# Shaping an antibody Fv against a DUF7793 protein

The target is a DUF7793 domain-containing protein from Bacteroidota, possibly a single domain of it: MDHKMWYDTDNDILCLEFTRDYLLEDVDPVINRSIELLEGKPYRQMMIFISKTAKVENRETREKTSQAFVTANIQDVAFVGGSAANRMIAKVMLKTGAVKTQGDFFKSKENGIQWLKSKR

The starting binder is an antibody Fv: VH: EVQLVQSGAEVKKPGESLKISCKGSGYTFTNLEIGWVRQMPGKGLEWMGVIDPINSNTRYSPSFQGQVTISADKSISTAYLQWSSLKASDTAMYYCARAMLVKKRGIEGYEIAVWGKGTTVTVSS VL: QSVLTQPPSASGTPGQRVTISCSGSSSNIGSFDVYWYQQLPGTAPKLFIYRNKHRPSGVPDRFSGSKSGTSASLAISGLRSEDEADYYCAATDSSSSADVFGTGTKVTVL

Binder residues are labelled HC (heavy chain) or LC (light chain) and numbered sequentially along each chain. Unlabelled residues belong to the target.

The site spans a helical face (P29, N32, R33, E36, L37), strand residues (M5 to D8, D12) and loop residues (M1, D2, T9, D10, K41). In the starting model, CDR-H1 lies against the helix, while CDR-H3 forms backbone hydrogen bonds with Y7 and T9. Salt bridges join HC D52 to R33, HC R98 to E36, HC K104 to D10, HC E108 to K4 and LC R51 to D12.

Every structure and binding outcome here is computed, and none is measured. Each trial is compared with the parent, the best design so far, and its swaps carry forward only if it does better.

## Trial 1

The swaps HC R98->M, HC L101->F and LC R51->S are predicted to impair binding greatly. In the parent, the two arginines pair with E36 and D12, and the CDR-H3 leucine rests against W6. The variant cannot be placed reliably on the target. Neither methionine nor serine can form a salt bridge, which is a plausible cause, but the bulkier phenylalanine may also contribute.

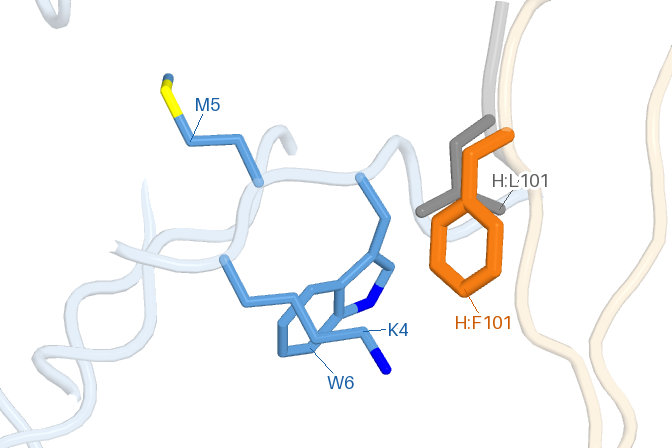
HC L101->F overlaid on the parent's pose near K4, M5 and W6, with the old side chain gray, the new one orange and target residues blue. Each close-up shows one of several predicted models, with close polar atoms joined by dashes; the discussion ignores those that don't recur across predictions.

## Trial 2

With LC H54->K, predicted affinity increases. Neither residue at this CDR-L2 position makes a lasting target contact, although HC M100 now touches Y7. Lysine adds positive charge to a binder facing several acidic residues, so a longer-range attraction is conceivable, but the contacts do not establish a cause. This variant becomes the parent.

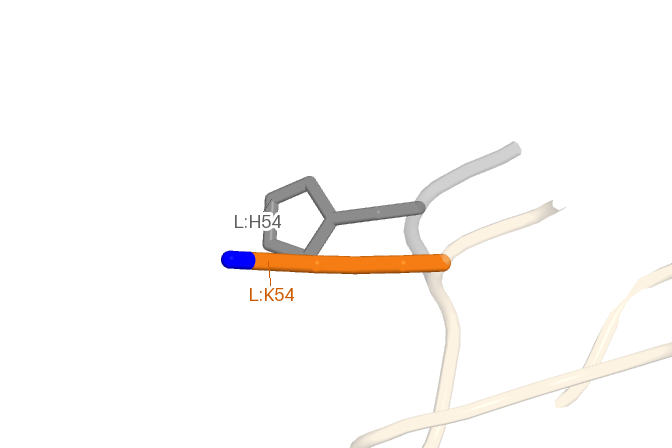
LC H54->K, with no target residue near enough to draw.

## Trial 3

Combining HC T30->W, HC N31->D and HC R105->T sharply decreases predicted affinity. The parent's two CDR-H1 residues form backbone hydrogen bonds with R33, and HC N31 also lies against N32, R33 and E36. In CDR-H3, HC R105 has a backbone hydrogen bond with D10. No dependable complex emerges for the variant. Aspartate might repel E36 and tryptophan might crowd the helix, but the effects cannot be separated.

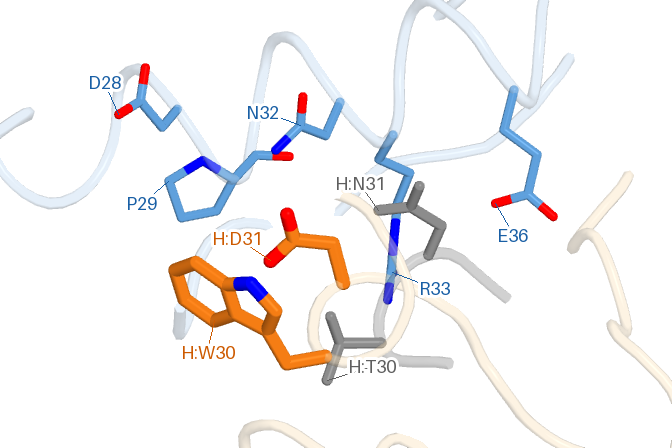
HC N31->D and HC T30->W beside P29, N32, R33 and E36.

## Trial 4

HC N31->K, HC L101->V and LC R51->M together are predicted to impair binding severely. The binding mode becomes uncertain, so only the old contacts can guide us. Lysine changes the size and charge of a residue lying on the helix, and valine has less reach toward W6. Methionine relieves the closeness of LC R51 to the like-charged K41 and might still touch Y7, but it cannot pair with D12.

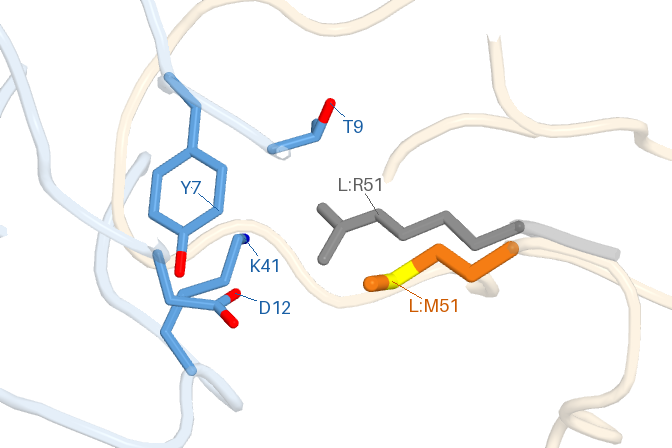
LC R51->M superposed on the parent's pose, with Y7, T9, D12 and K41.

## Trial 5

HC Y27->Q, HC I54->L and HC V102->I are predicted to improve binding. HC 27 in CDR-H1 has no steady contact before or after. The other swaps keep their aliphatic character and their partners: HC L54 in CDR-H2 meets M1, and HC I102 in CDR-H3 meets T9.

Elsewhere, LC R51 gains a hydrogen bond to the T9 backbone, while HC N31 loses its packing against R33 and HC M100 loses Y7 and K41. A better fit around T9 may outweigh these losses, though no single swap can take the credit. All three pass into the new parent.

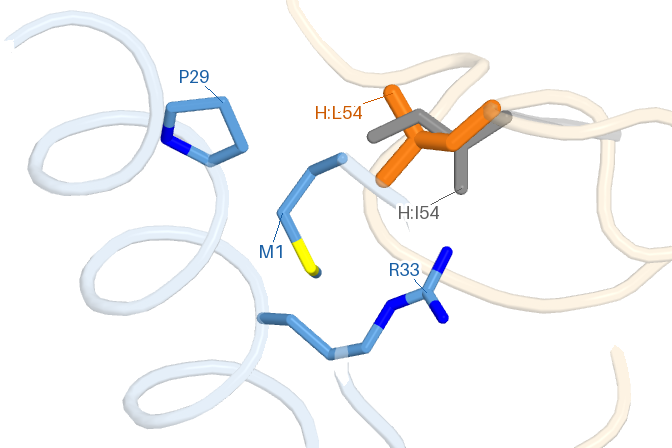
HC I54->L next to M1, P29 and R33.

## Trial 6

Predicted affinity increases with HC T30->Q, HC M100->A and HC I112->M. Glutamine preserves the backbone hydrogen bond with R33. In CDR-H3, alanine only grazes L37, where methionine lay against it, and HC 112 remains without a steady contact. LC R51 gains packing against T9. A large side chain at HC 100 thus appears dispensable, and trimming it may help neighbouring loops settle, although that swap is not tested alone. This design is the new parent.

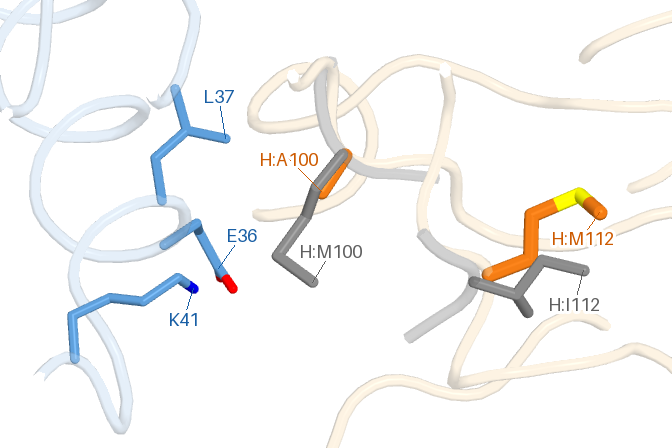
HC M100->A and HC I112->M, shown with E36, L37 and K41.

## Trial 7

A large decrease in predicted affinity follows HC D52->T, HC L101->Y and LC R51->K. The model finds no convincing placement. Threonine cannot replace the salt bridge to R33, and tyrosine puts a large ring where leucine met W6. Lysine keeps the charge that pairs with D12, but lacks arginine's broad guanidinium group, which suits simultaneous bonding to D12 and the T9 backbone. Any of these could matter.

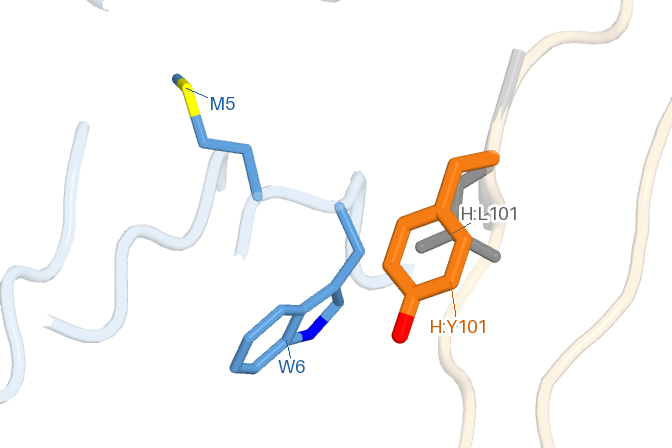
HC L101->Y laid over the parent's pose, beside M5 and W6.

## Trial 8

HC D52->S alone is predicted to impair binding greatly. The parent's CDR-H2 aspartate forms a salt bridge with R33, and with serine the whole complex becomes uncertain. A small, neutral hydroxyl appears to be a poor substitute for a carboxylate opposite this arginine. The same loss of charge could be enough to explain trial 7.

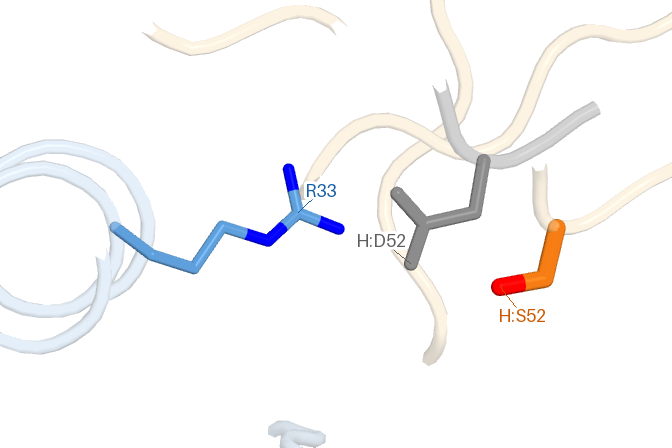
HC D52->S and the target's R33.

## Trial 9

With HC L54->Q, HC K103->E and LC D99->E, predicted affinity decreases steeply. Glutamine only brushes M1, P29 and R33, whereas leucine sat against M1. HC E103 keeps the lysine's contact with W6 and its backbone hydrogen bonds with Y7 and T9. LC 99 in CDR-L3 has no steady contact in either form. Weaker hydrophobic packing may be responsible, as may reversing a charge near the target's acidic loop. Intact backbone bonds do not guarantee an equally good design.

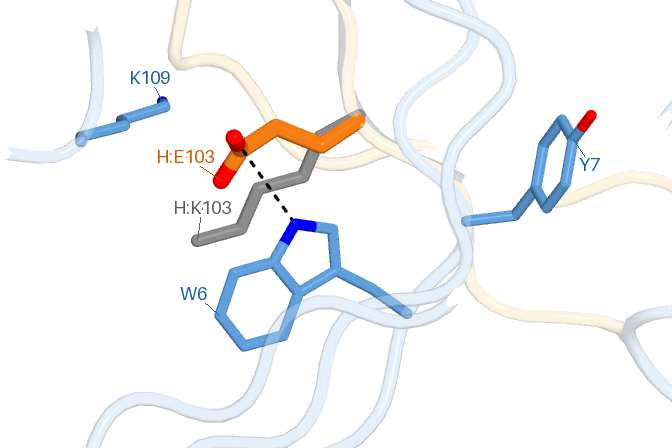
HC K103->E with W6, Y7 and K109.

## Trial 10

The single swap HC R98->T is predicted to impair binding heavily. Arginine at the base of CDR-H3 reaches E36, but threonine makes no lasting target contact. HC L32 also loses its contact with L37. The long, charged side chain probably both pairs with the helix and helps keep CDR-H1 seated on it.

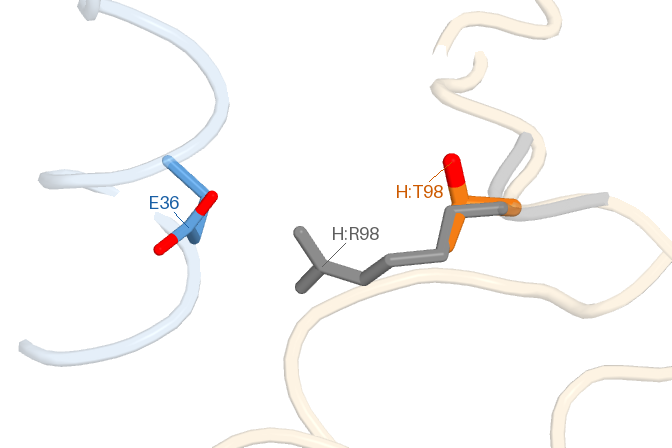
HC R98->T opposite E36.

## Trial 11

HC L32->Y brings a large decrease in predicted affinity. Leucine at this CDR-H1 position touches both E36 and L37, while tyrosine keeps only E36. HC N31 loses its own contact with E36, and a new salt bridge from HC R98 to E39 does not compensate. The larger, more polar ring seems to disturb a close fit against the helix.

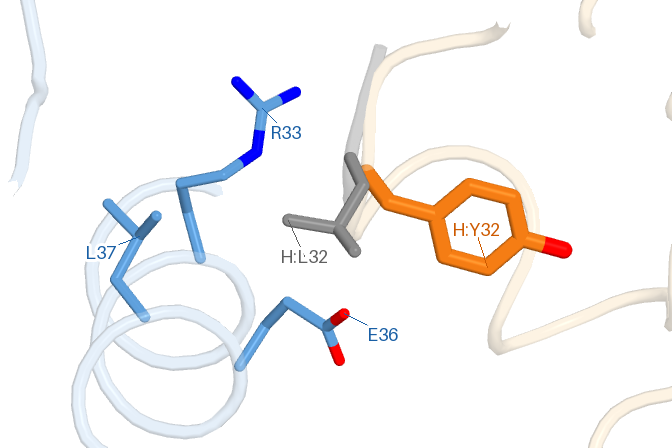
HC L32->Y alongside R33, E36 and L37.

## Trial 12

HC D52->T, HC L54->V and HC K104->M are together predicted to impair binding severely. No trustworthy arrangement is found. The swaps remove the charges that paired with R33 and D10, and shorten the side chain that met M1. Given trial 8, losing HC D52 may suffice, so we learn little about the other two positions.

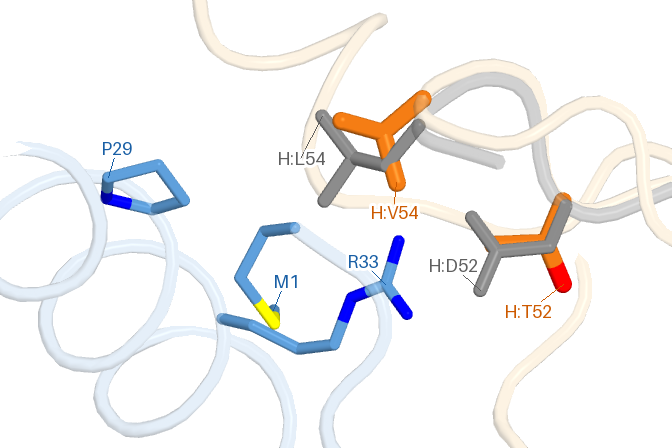
HC L54->V and HC D52->T superposed on the parent's pose, near M1, P29 and R33.

## Trial 13

Predicted affinity decreases with HC Q30->P, HC L101->M and HC I102->T, though less than in the preceding trial. Proline keeps the backbone hydrogen bond with R33, methionine keeps both the W6 contact and the backbone pairing with Y7, and threonine still touches T9. However, LC R51 loses its hydrogen bond to the T9 backbone. That bond first appeared in the trial that introduced HC I102, which suggests, without proving, that isoleucine supports the local geometry.

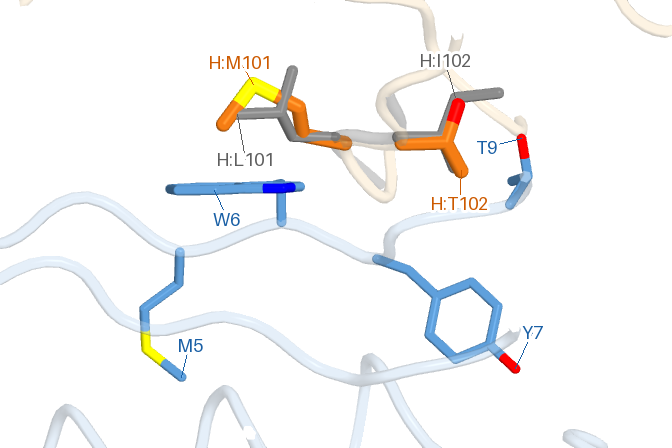
HC L101->M and HC I102->T with M5, W6, Y7 and T9.

## Trial 14

The swaps HC L54->H, HC R105->S and LC D33->T greatly decrease predicted affinity. In the parent, these positions supply packing against M1, a backbone hydrogen bond with D10 and, from CDR-L1, a glancing contact with T9. The variant's position on the target is unresolved. Histidine may suit M1 less well than leucine, and serine removes positive charge near the acidic loop, but neither effect is isolated.

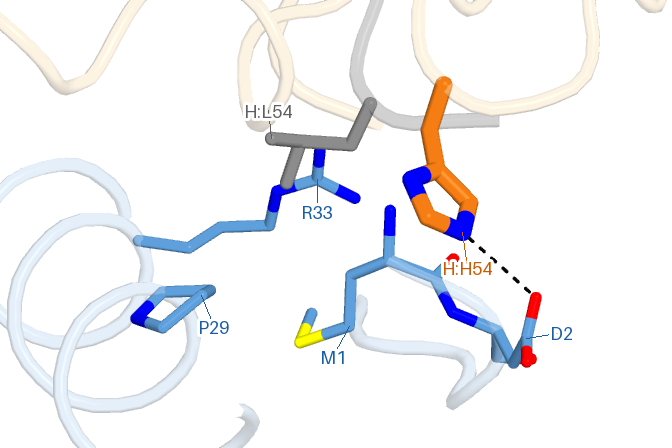
HC L54->H near M1, D2, P29 and R33.

## Trial 15

HC L101->F, LC D33->W and LC R51->Y are predicted to impair binding drastically. The model cannot settle on a complex. All three introduce aromatic rings along the stretch from W6 to D12, where crowding is plausible. Tyrosine also gives up the salt bridge that LC R51 makes with D12.

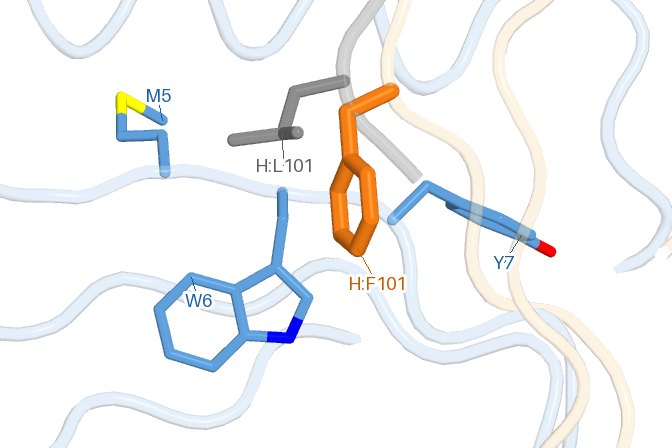
HC L101->F overlaid on the parent's pose, with M5, W6 and Y7.

## Trial 16

With HC L32->S, LC D33->R and LC R51->F, predicted affinity decreases sharply. Again, no reliable binding mode appears. Serine offers little surface to E36 and L37, and phenylalanine can neither pair with D12 nor hydrogen-bond to T9. The new arginine at LC 33 does not rescue this combination, and its individual effect is unknown.

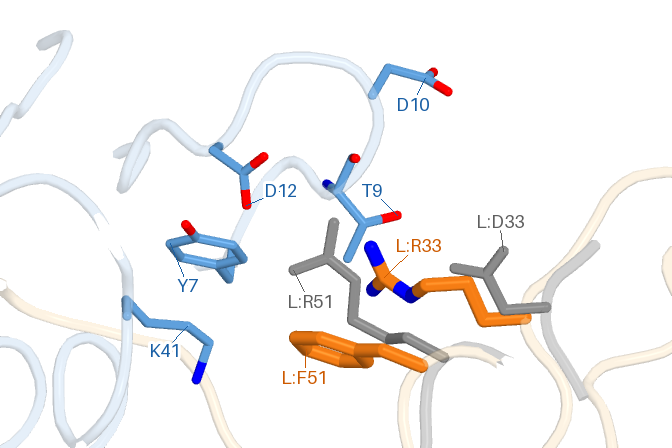
LC D33->R and LC R51->F laid over the parent's pose, with Y7, T9, D10, D12 and K41.

## Trial 17

HC R98->V is predicted to impair binding greatly. The salt bridge with E36 disappears, and valine makes no steady contact in its place. Polar threonine and nonpolar valine fare similarly here, which points to arginine's charge and reach as the missing features.

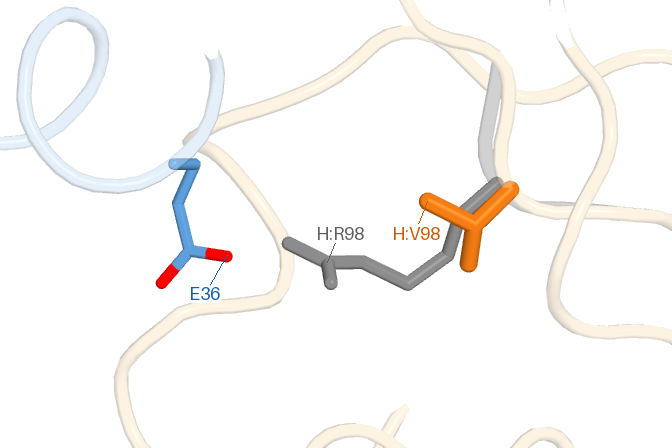
HC R98->V facing E36.

## What this target wants from a binder

The best design overall comes from trial 6, and its predicted binding is far better than that of the start. It carries HC Y27->Q, HC T30->Q, HC I54->L, HC M100->A, HC V102->I, HC I112->M and LC H54->K, and its interface is modelled with confidence.

Its sequence is: VH: EVQLVQSGAEVKKPGESLKISCKGSGQTFQNLEIGWVRQMPGKGLEWMGVIDPLNSNTRYSPSFQGQVTISADKSISTAYLQWSSLKASDTAMYYCARAALIKKRGIEGYEMAVWGKGTTVTVSS VL: QSVLTQPPSASGTPGQRVTISCSGSSSNIGSFDVYWYQQLPGTAPKLFIYRNKKRPSGVPDRFSGSKSGTSASLAISGLRSEDEADYYCAATDSSSSADVFGTGTKVTVL

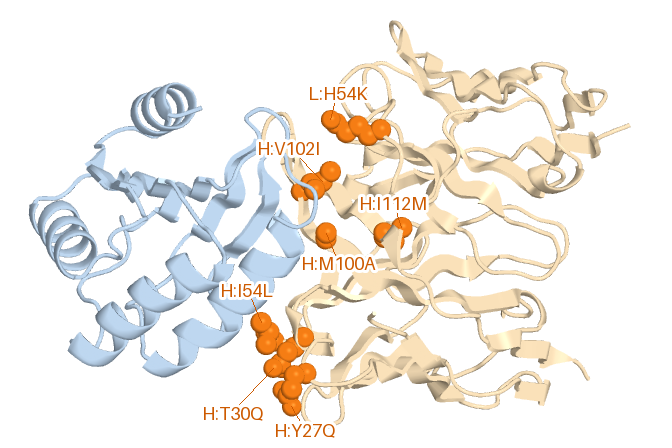
The whole final complex, with the target pale blue, the binder pale orange and side chains that differ from the start as orange spheres.

On the helix, the predictions favor an aspartate at HC 52 for R33, an arginine at HC 98 for E36, and a leucine at HC 32 against E36 and L37. Single swaps support each of these. HC Q30 and HC N31 add backbone hydrogen bonds with R33.

Along the strand and acidic loop, they favor keeping the CDR-H3 backbone pairing through HC L101 and HC K103, with HC K104 and HC R105 engaging D10, and LC R51 bridging T9 and D12. Aliphatic side chains appear to suit M1 (HC L54), W6 (HC L101) and T9 (HC I102), while HC 100 can be small. These preferences are less certain, because those positions change only in combination.

The predictions argue against neutralizing the salt-bridge partners, putting aromatic rings in place of the interface leucines, or making the contacting leucine at HC 54 polar. They favor conservative adjustments and changes at the margins, with the charged pairs left intact.